Substitutions in a minibinder against an Armatimonas Uma2 family endonuclease

The target was a Uma2 family endonuclease from Armatimonas, possibly a single domain of the full protein.

Target sequence: MMTKPRTKLWTREEARFLQHSGLLDDGQYELVEGELLRKMPKNPAHVTATRQTNHWAVEHFGESFVRAQDPLILDLFNEPEPDVAITKDSEDAYLELHPTATEVHLVVEISDSTLEYDLTRKASLYARAGVAEYWVLDLPNRRLHVHLDPSEAGYGRILTLAESQTIAPLAHADATVLVSTLLP

Starting design, a 69-residue helical minibinder: MIEELLKYIEKFKDEDEIEYLIARRLLEAIEETNDPEFIEIAGELLYDMFFDDEQLEILYEFVEEQLKR

A model of the two together, with the target as the first chain:
């Protein structure tokens, strides 16, 4: 195997330059830990759960406060596209710049084949960025993992809810949802 | 010069497909454009990619040649 030179870490500005210059193909990409990752097509279960989660979010927070698979600015090297994000401000606040980690109430990742990644590496990323509340909808196990109290060390509090249980996000105590209603 | 650089990056095509595509497209765009600001920015991006010392010297000369056009 030939010696590989040091791998470049892409910044958000460099990724934007590539995109605006037409240097990326027509594929969809997200920037995670300085790496441009090609987004893969979603299977039917993931699509169904995303739709159900989005419906719940829109019903309680309003359509203008819910983003689906749109960029979230975490730092210089990180701009993931979470399945659902609930913003603190209406969409008019983000005409010039995507929301930052502290400008969202909740990020939801819907996990089928990516469960371990979403519970470990992504959870750490969102916690270090200061995302106040992070949910992982665990399709294989039919559970909801709720992450609270973000810090540099990770989320300080993690709850695992069975599909028969209910929860509401910290930002909206009346937005109670039965976990099974988010699942396909 | 671009031919040698393009040949060098081929070895990354399977291992680092996205990085390979970016490098290829940057090199081709530098050769095709007359915009010196674009050439400078694109060159700086390439310098941080997977080129070894020998190829970096060739790359530097290539970028300088294109800026003098």

The site lay near the target's N terminus. It comprised a helix (Glu14, Phe17, Leu18, Ser21), the loop before it (Pro5, Arg6, Lys8, Trp10), the loop after it (Gly22 through Asp25), and the strand residues Tyr29, Leu36 and Arg38. The starting design met this surface mainly with helices 2 and 3. All structures and binding outcomes here were computed predictions, and none was measured experimentally. Each mutant was made from, and compared with, the best design up to that point, called the working design.

1. For the Asp52 to Lys mutant, the predicted binding affinity held steady. Asp52, in a binder loop, had only grazed target Pro5, and the lysine found no lasting partner. Charge seemed to matter little at this edge of the interface, and Asp52 was retained.

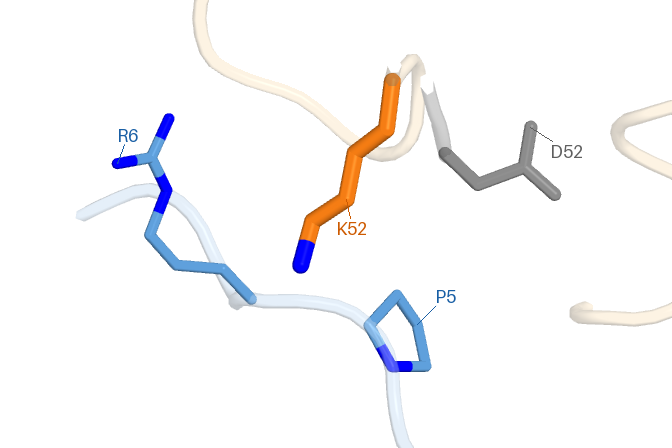
Binder Asp52 to Lys beside target Pro5 and Arg6, with the old side chain in gray, the new one in orange and target residues in blue. These views use one predicted model apiece and draw its polar contacts as dashes; the description keeps to bonds found in a majority of the models.

2. Following Arg25 to Leu, the complex was predicted to be far less stable. From helix 2, the arginine had hydrogen-bonded to the backbone of target Leu23 and Leu24 and rested against Leu23 and Asp25. Leucine, whose side chain cannot form hydrogen bonds, only brushed Leu23. Binder Glu19 also left target Trp10 for the backbone of Lys8, and binder Asp48 came near the like-charged target Glu14. Losing the polar anchor may have let the binder shift, and the substitution was dropped.

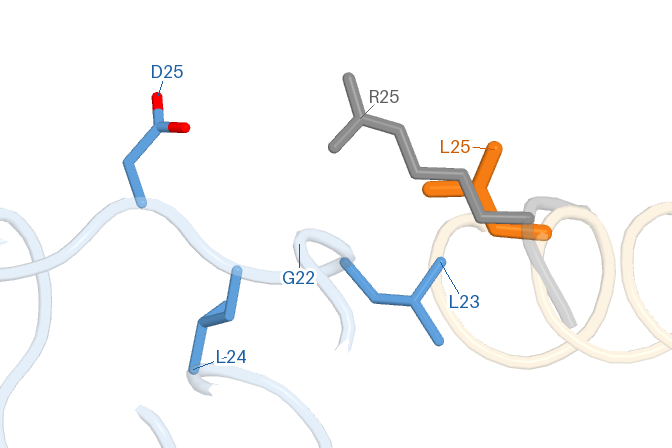
Binder Arg25 to Leu, with target Gly22, Leu23, Leu24 and Asp25.

3. Phe38 to Leu, modelled against the target, was a large regression from the working design. Both side chains reached from helix 3 to target Phe17, while binder Ile18 lost its contact with target Leu36. These changes explained little of so large a drop, though leucine plausibly covered Phe17 less well than a broad aromatic ring. Phe38 stayed.

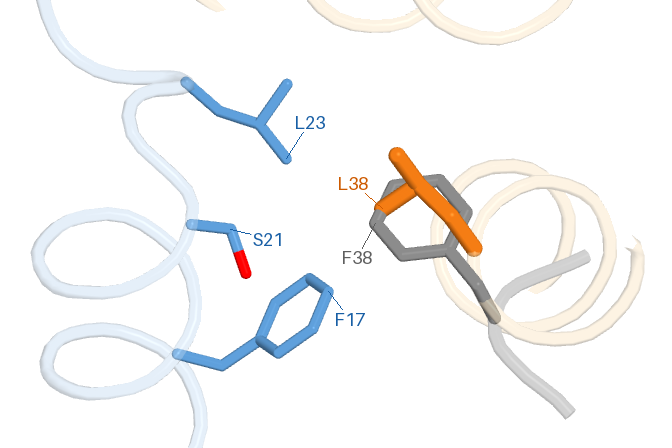
Binder Phe38 to Leu, with target Phe17, Ser21 and Leu23.

4. For the Phe50 to His mutant, the computed affinity declined. This loop residue exchanged its packing against target Pro5 for contacts with Arg6 and Thr7, including hydrogen bonds to their backbone. Binder Phe38 gained target Leu23, but Glu19 lost target Trp10, Arg25 lost its bond to target Leu24, and Asp48 approached target Glu14. The new hydrogen bonds, which would compete with water, apparently did not repay these losses. Phe50 was kept.

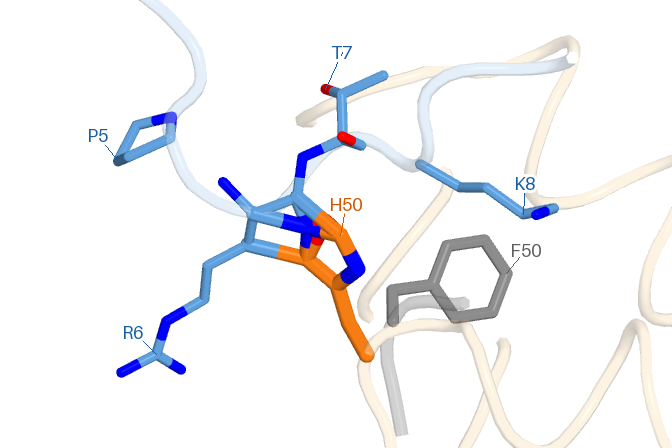
Binder Phe50 to His, with target Pro5, Arg6, Thr7 and Lys8.

5. Following Leu26 to Ile, the modelled complex was more stable. This helix 2 position lay against target Leu23 before and after, and binder Phe38 now reached Leu23 too. Binder Arg25 gave up its bond to target Leu24 and its contact with Asp25. Isoleucine branches closer to the backbone than leucine, a shape that may have let Leu23 settle between binder positions 26 and 38. This mutant became the working design.

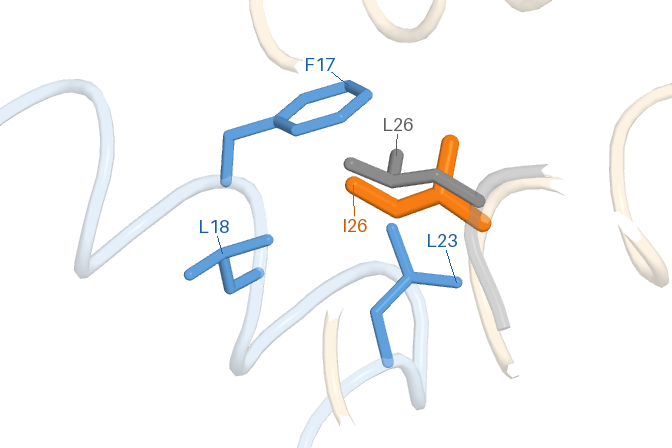
Binder Leu26 to Ile, with target Phe17, Leu18 and Leu23.

6. Leu21 to Met was a predicted improvement on the working design. The leucine, in helix 2, had only skimmed target Asp25 and Arg38, whereas methionine packed against Leu24 and Asp25. Binder Arg25 also recovered its bond to the target's Leu24 backbone and its contact with Asp25. The longer, flexible side chain probably filled space beside the target loop that leucine could not reach. Met21 was carried forward with Ile26.

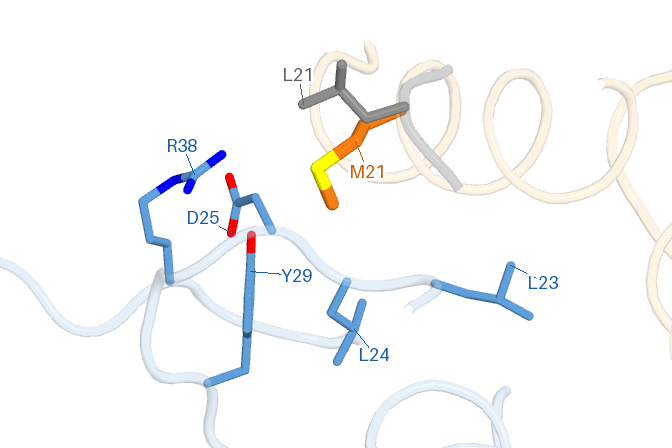
Binder Leu21 to Met, with target Leu23, Leu24, Asp25, Tyr29 and Arg38.

7. For the Ile41 to Phe mutant, the predicted affinity fell. Position 41, in helix 3, still met target Phe17, and binder Arg25 gained a bond to the target's Leu23 backbone and a salt bridge with Asp25. However, binder Met21 and Ile22 both lost target Leu24, and Met21 also lost Asp25. The bulkier ring may have tilted the binder at the expense of helix 2 packing, so Ile41 appeared the better fit and remained.

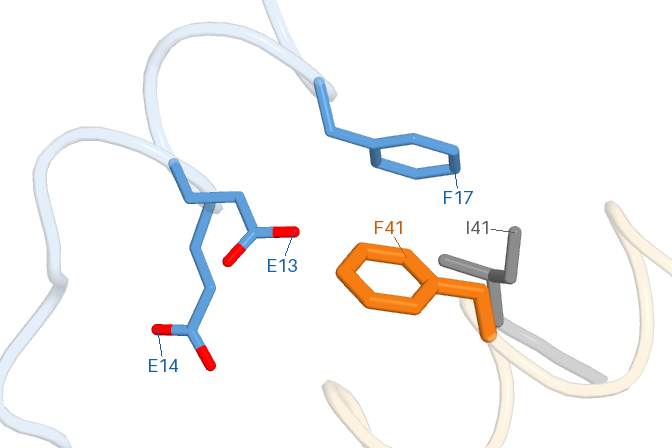
Binder Ile41 to Phe, with target Glu13, Glu14 and Phe17.

8. Following Leu67 to Ala, the complex was computed to be about equally stable. Neither side chain at this helix 4 position made persistent contact with the target, which fitted the neutral result. Binder Arg25 picked up some packing against target Leu24, without evident benefit. The substitution was not adopted.

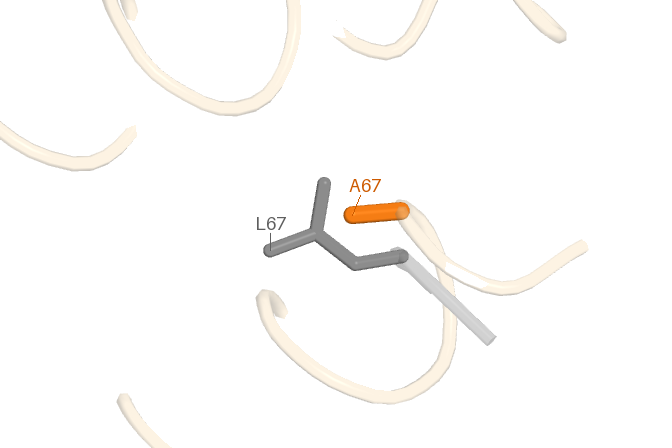
Binder Leu67 to Ala, with no target residue near enough to be drawn.

9. Arg25 to Asn brought essentially no predicted change from the working design. By this stage the arginine was bonded to the backbone of target Gly22 and Leu24 and lay against Leu23 and Asp25. Asparagine touched Leu23 and hydrogen-bonded to its backbone. Together with the leucine mutant, this suggested that a bond to the loop backbone mattered more than charge or length, although the two mutants came from different working designs. Arg25 was retained.

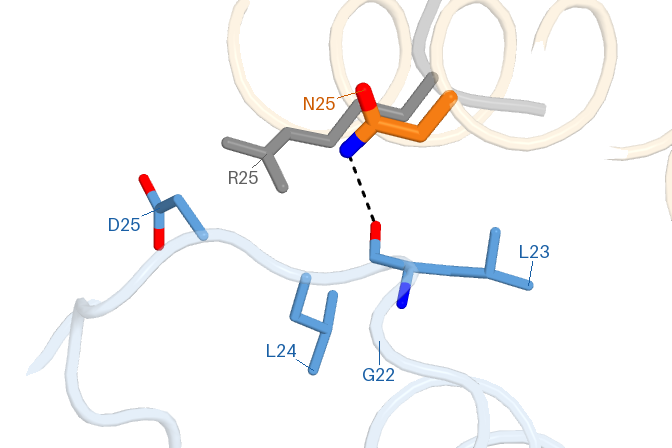
Binder Arg25 to Asn, with target Gly22, Leu23, Leu24 and Asp25.

10. For the Ile26 to Arg mutant, the predicted affinity declined sharply. Isoleucine had sat against target Leu23, but the mutant could not be placed reliably on the target, so its contacts were unknown. A long, charged side chain was probably hard to accommodate in this hydrophobic patch. Ile26 stayed.

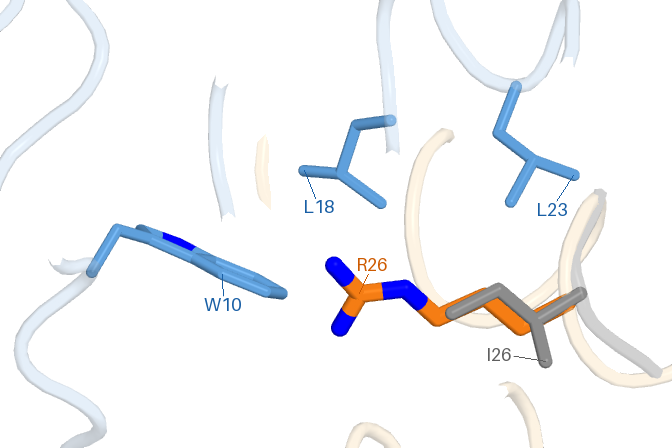
Binder Ile26 to Arg, overlaid on the working design's pose, with target Trp10, Leu18 and Leu23.

11. Following Phe38 to Val, the modelled complex was much less stable. The ring had spanned target Phe17 and Leu23, while valine held on to neither, and binder Arg25 lost its bond to target Leu24. Both smaller aliphatic replacements had now fared badly, implying that this position needed the reach or flat face of the ring as well as hydrophobicity. The mutant was discarded.

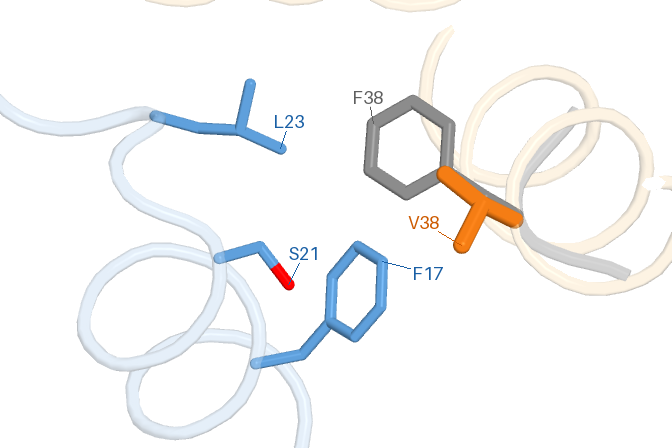
Binder Phe38 to Val, with target Phe17, Ser21 and Leu23.

12. Tyr47 to Phe, modelled against the target, was about level with the working design. The helix 3 tyrosine had made only glancing contact with target Arg6, and this faded once the hydroxyl was removed. The hydroxyl seemed to contribute little, and the working design was left unchanged.

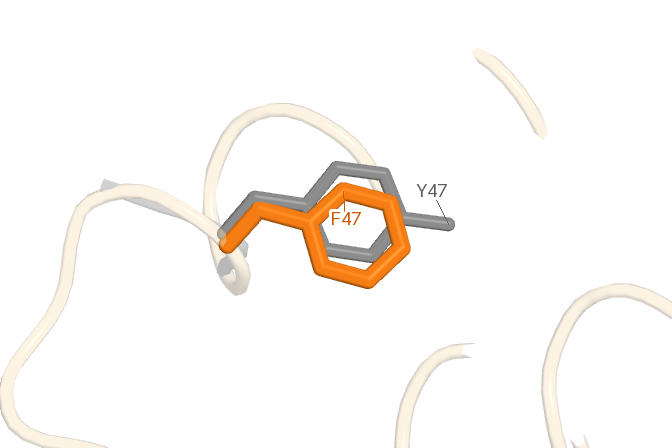
Binder Tyr47 to Phe, with no target residue close enough to be shown.

13. For the Leu56 to Ile mutant, the computed affinity stayed about the same. Leu56, in helix 4, had just reached target Arg6, and isoleucine made no consistent contact. The same exchange that had helped at position 26 was neutral here, presumably because there was almost no target surface to fit. Leu56 was kept.

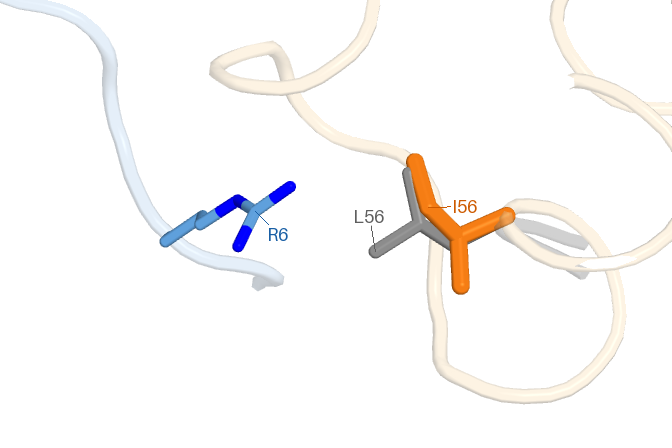
Binder Leu56 to Ile, with target Arg6.

14. Following Asp48 to Pro, the complex was predicted to be less stable. Both residues, at the end of helix 3, lay against target Lys8. Binder Phe51 gained target Pro5, and Arg25 gained a bond to the target's Leu23 backbone and a salt bridge with Asp25. Against that, binder Glu19 lost target Trp10 and Met21 lost target Leu24. Proline restricts the backbone and lacks an amide hydrogen, so it may have distorted the helix end; it also removed a negative charge beside Lys8. Asp48 remained.

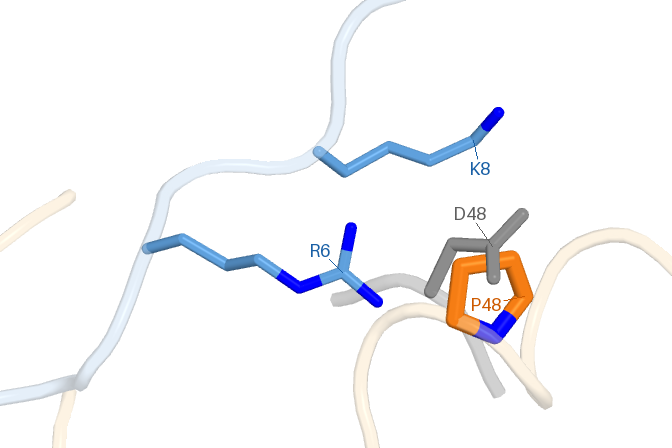
Binder Asp48 to Pro, with target Arg6 and Lys8.

15. Ala29 to Trp was a large predicted regression from the working design. The helix 2 alanine had scarcely met target Leu23, whereas tryptophan pressed against Ser21 and Leu23. Meanwhile, binder Phe38 lost target Leu23, Glu19 lost its hydrogen bond and packing with target Trp10, and Asp48 moved near the negative charge of target Glu14. The indole probably acted as a wedge, making its own contacts by displacing better ones. It was not carried forward.

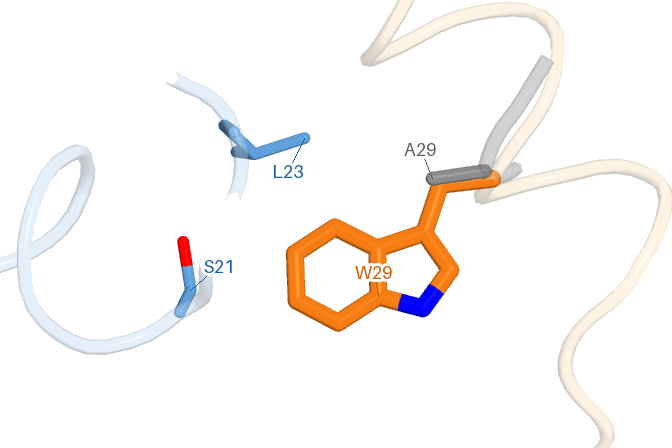
Binder Ala29 to Trp, with target Ser21 and Leu23.

The best design overall was that of mutant 6, which combined Leu26 to Ile with Leu21 to Met. It was predicted to bind better than the starting design, and its interface was modelled with confidence.

Final design: MIEELLKYIEKFKDEDEIEYMIARRILEAIEETNDPEFIEIAGELLYDMFFDDEQLEILYEFVEEQLKR

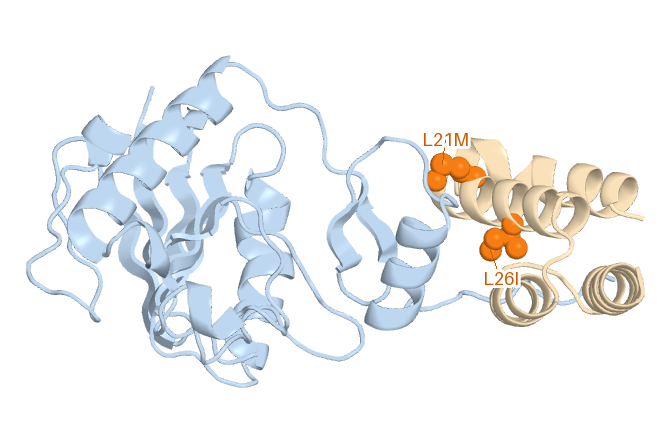
The whole final complex, with the target in pale blue, the binder in pale orange and the substituted side chains, Met21 and Ile26, as orange spheres.

The predictions favored a closely fitted hydrophobic face over target Phe17, Leu23 and Leu24. On the binder, this meant an aromatic ring at position 38, isoleucine at 26 and 41, a long, flexible methionine at 21 and a small residue at 29. They also favored a side chain at 25 able to hydrogen-bond to the target's loop backbone, either Arg or Asn, and Phe over His at 50, beside target Pro5.

Other binder contacts were never substituted, so their preferences remained untested: Phe12 on target Pro5, Ile18 on the strand residues, and Glu19, Ile22, Leu45 and Met49 around target Trp10. Loss of the Glu19 hydrogen bond to Trp10 repeatedly accompanied poorer predictions, which suggested that it was worth preserving. Peripheral substitutions at 47, 52, 56 and 67 made little difference. The predictions disfavored smaller aliphatic residues at 38, a charged arginine at 26, a nonpolar leucine at 25, proline at 48, and bulky rings at 29 or 41, even where these brought new contacts.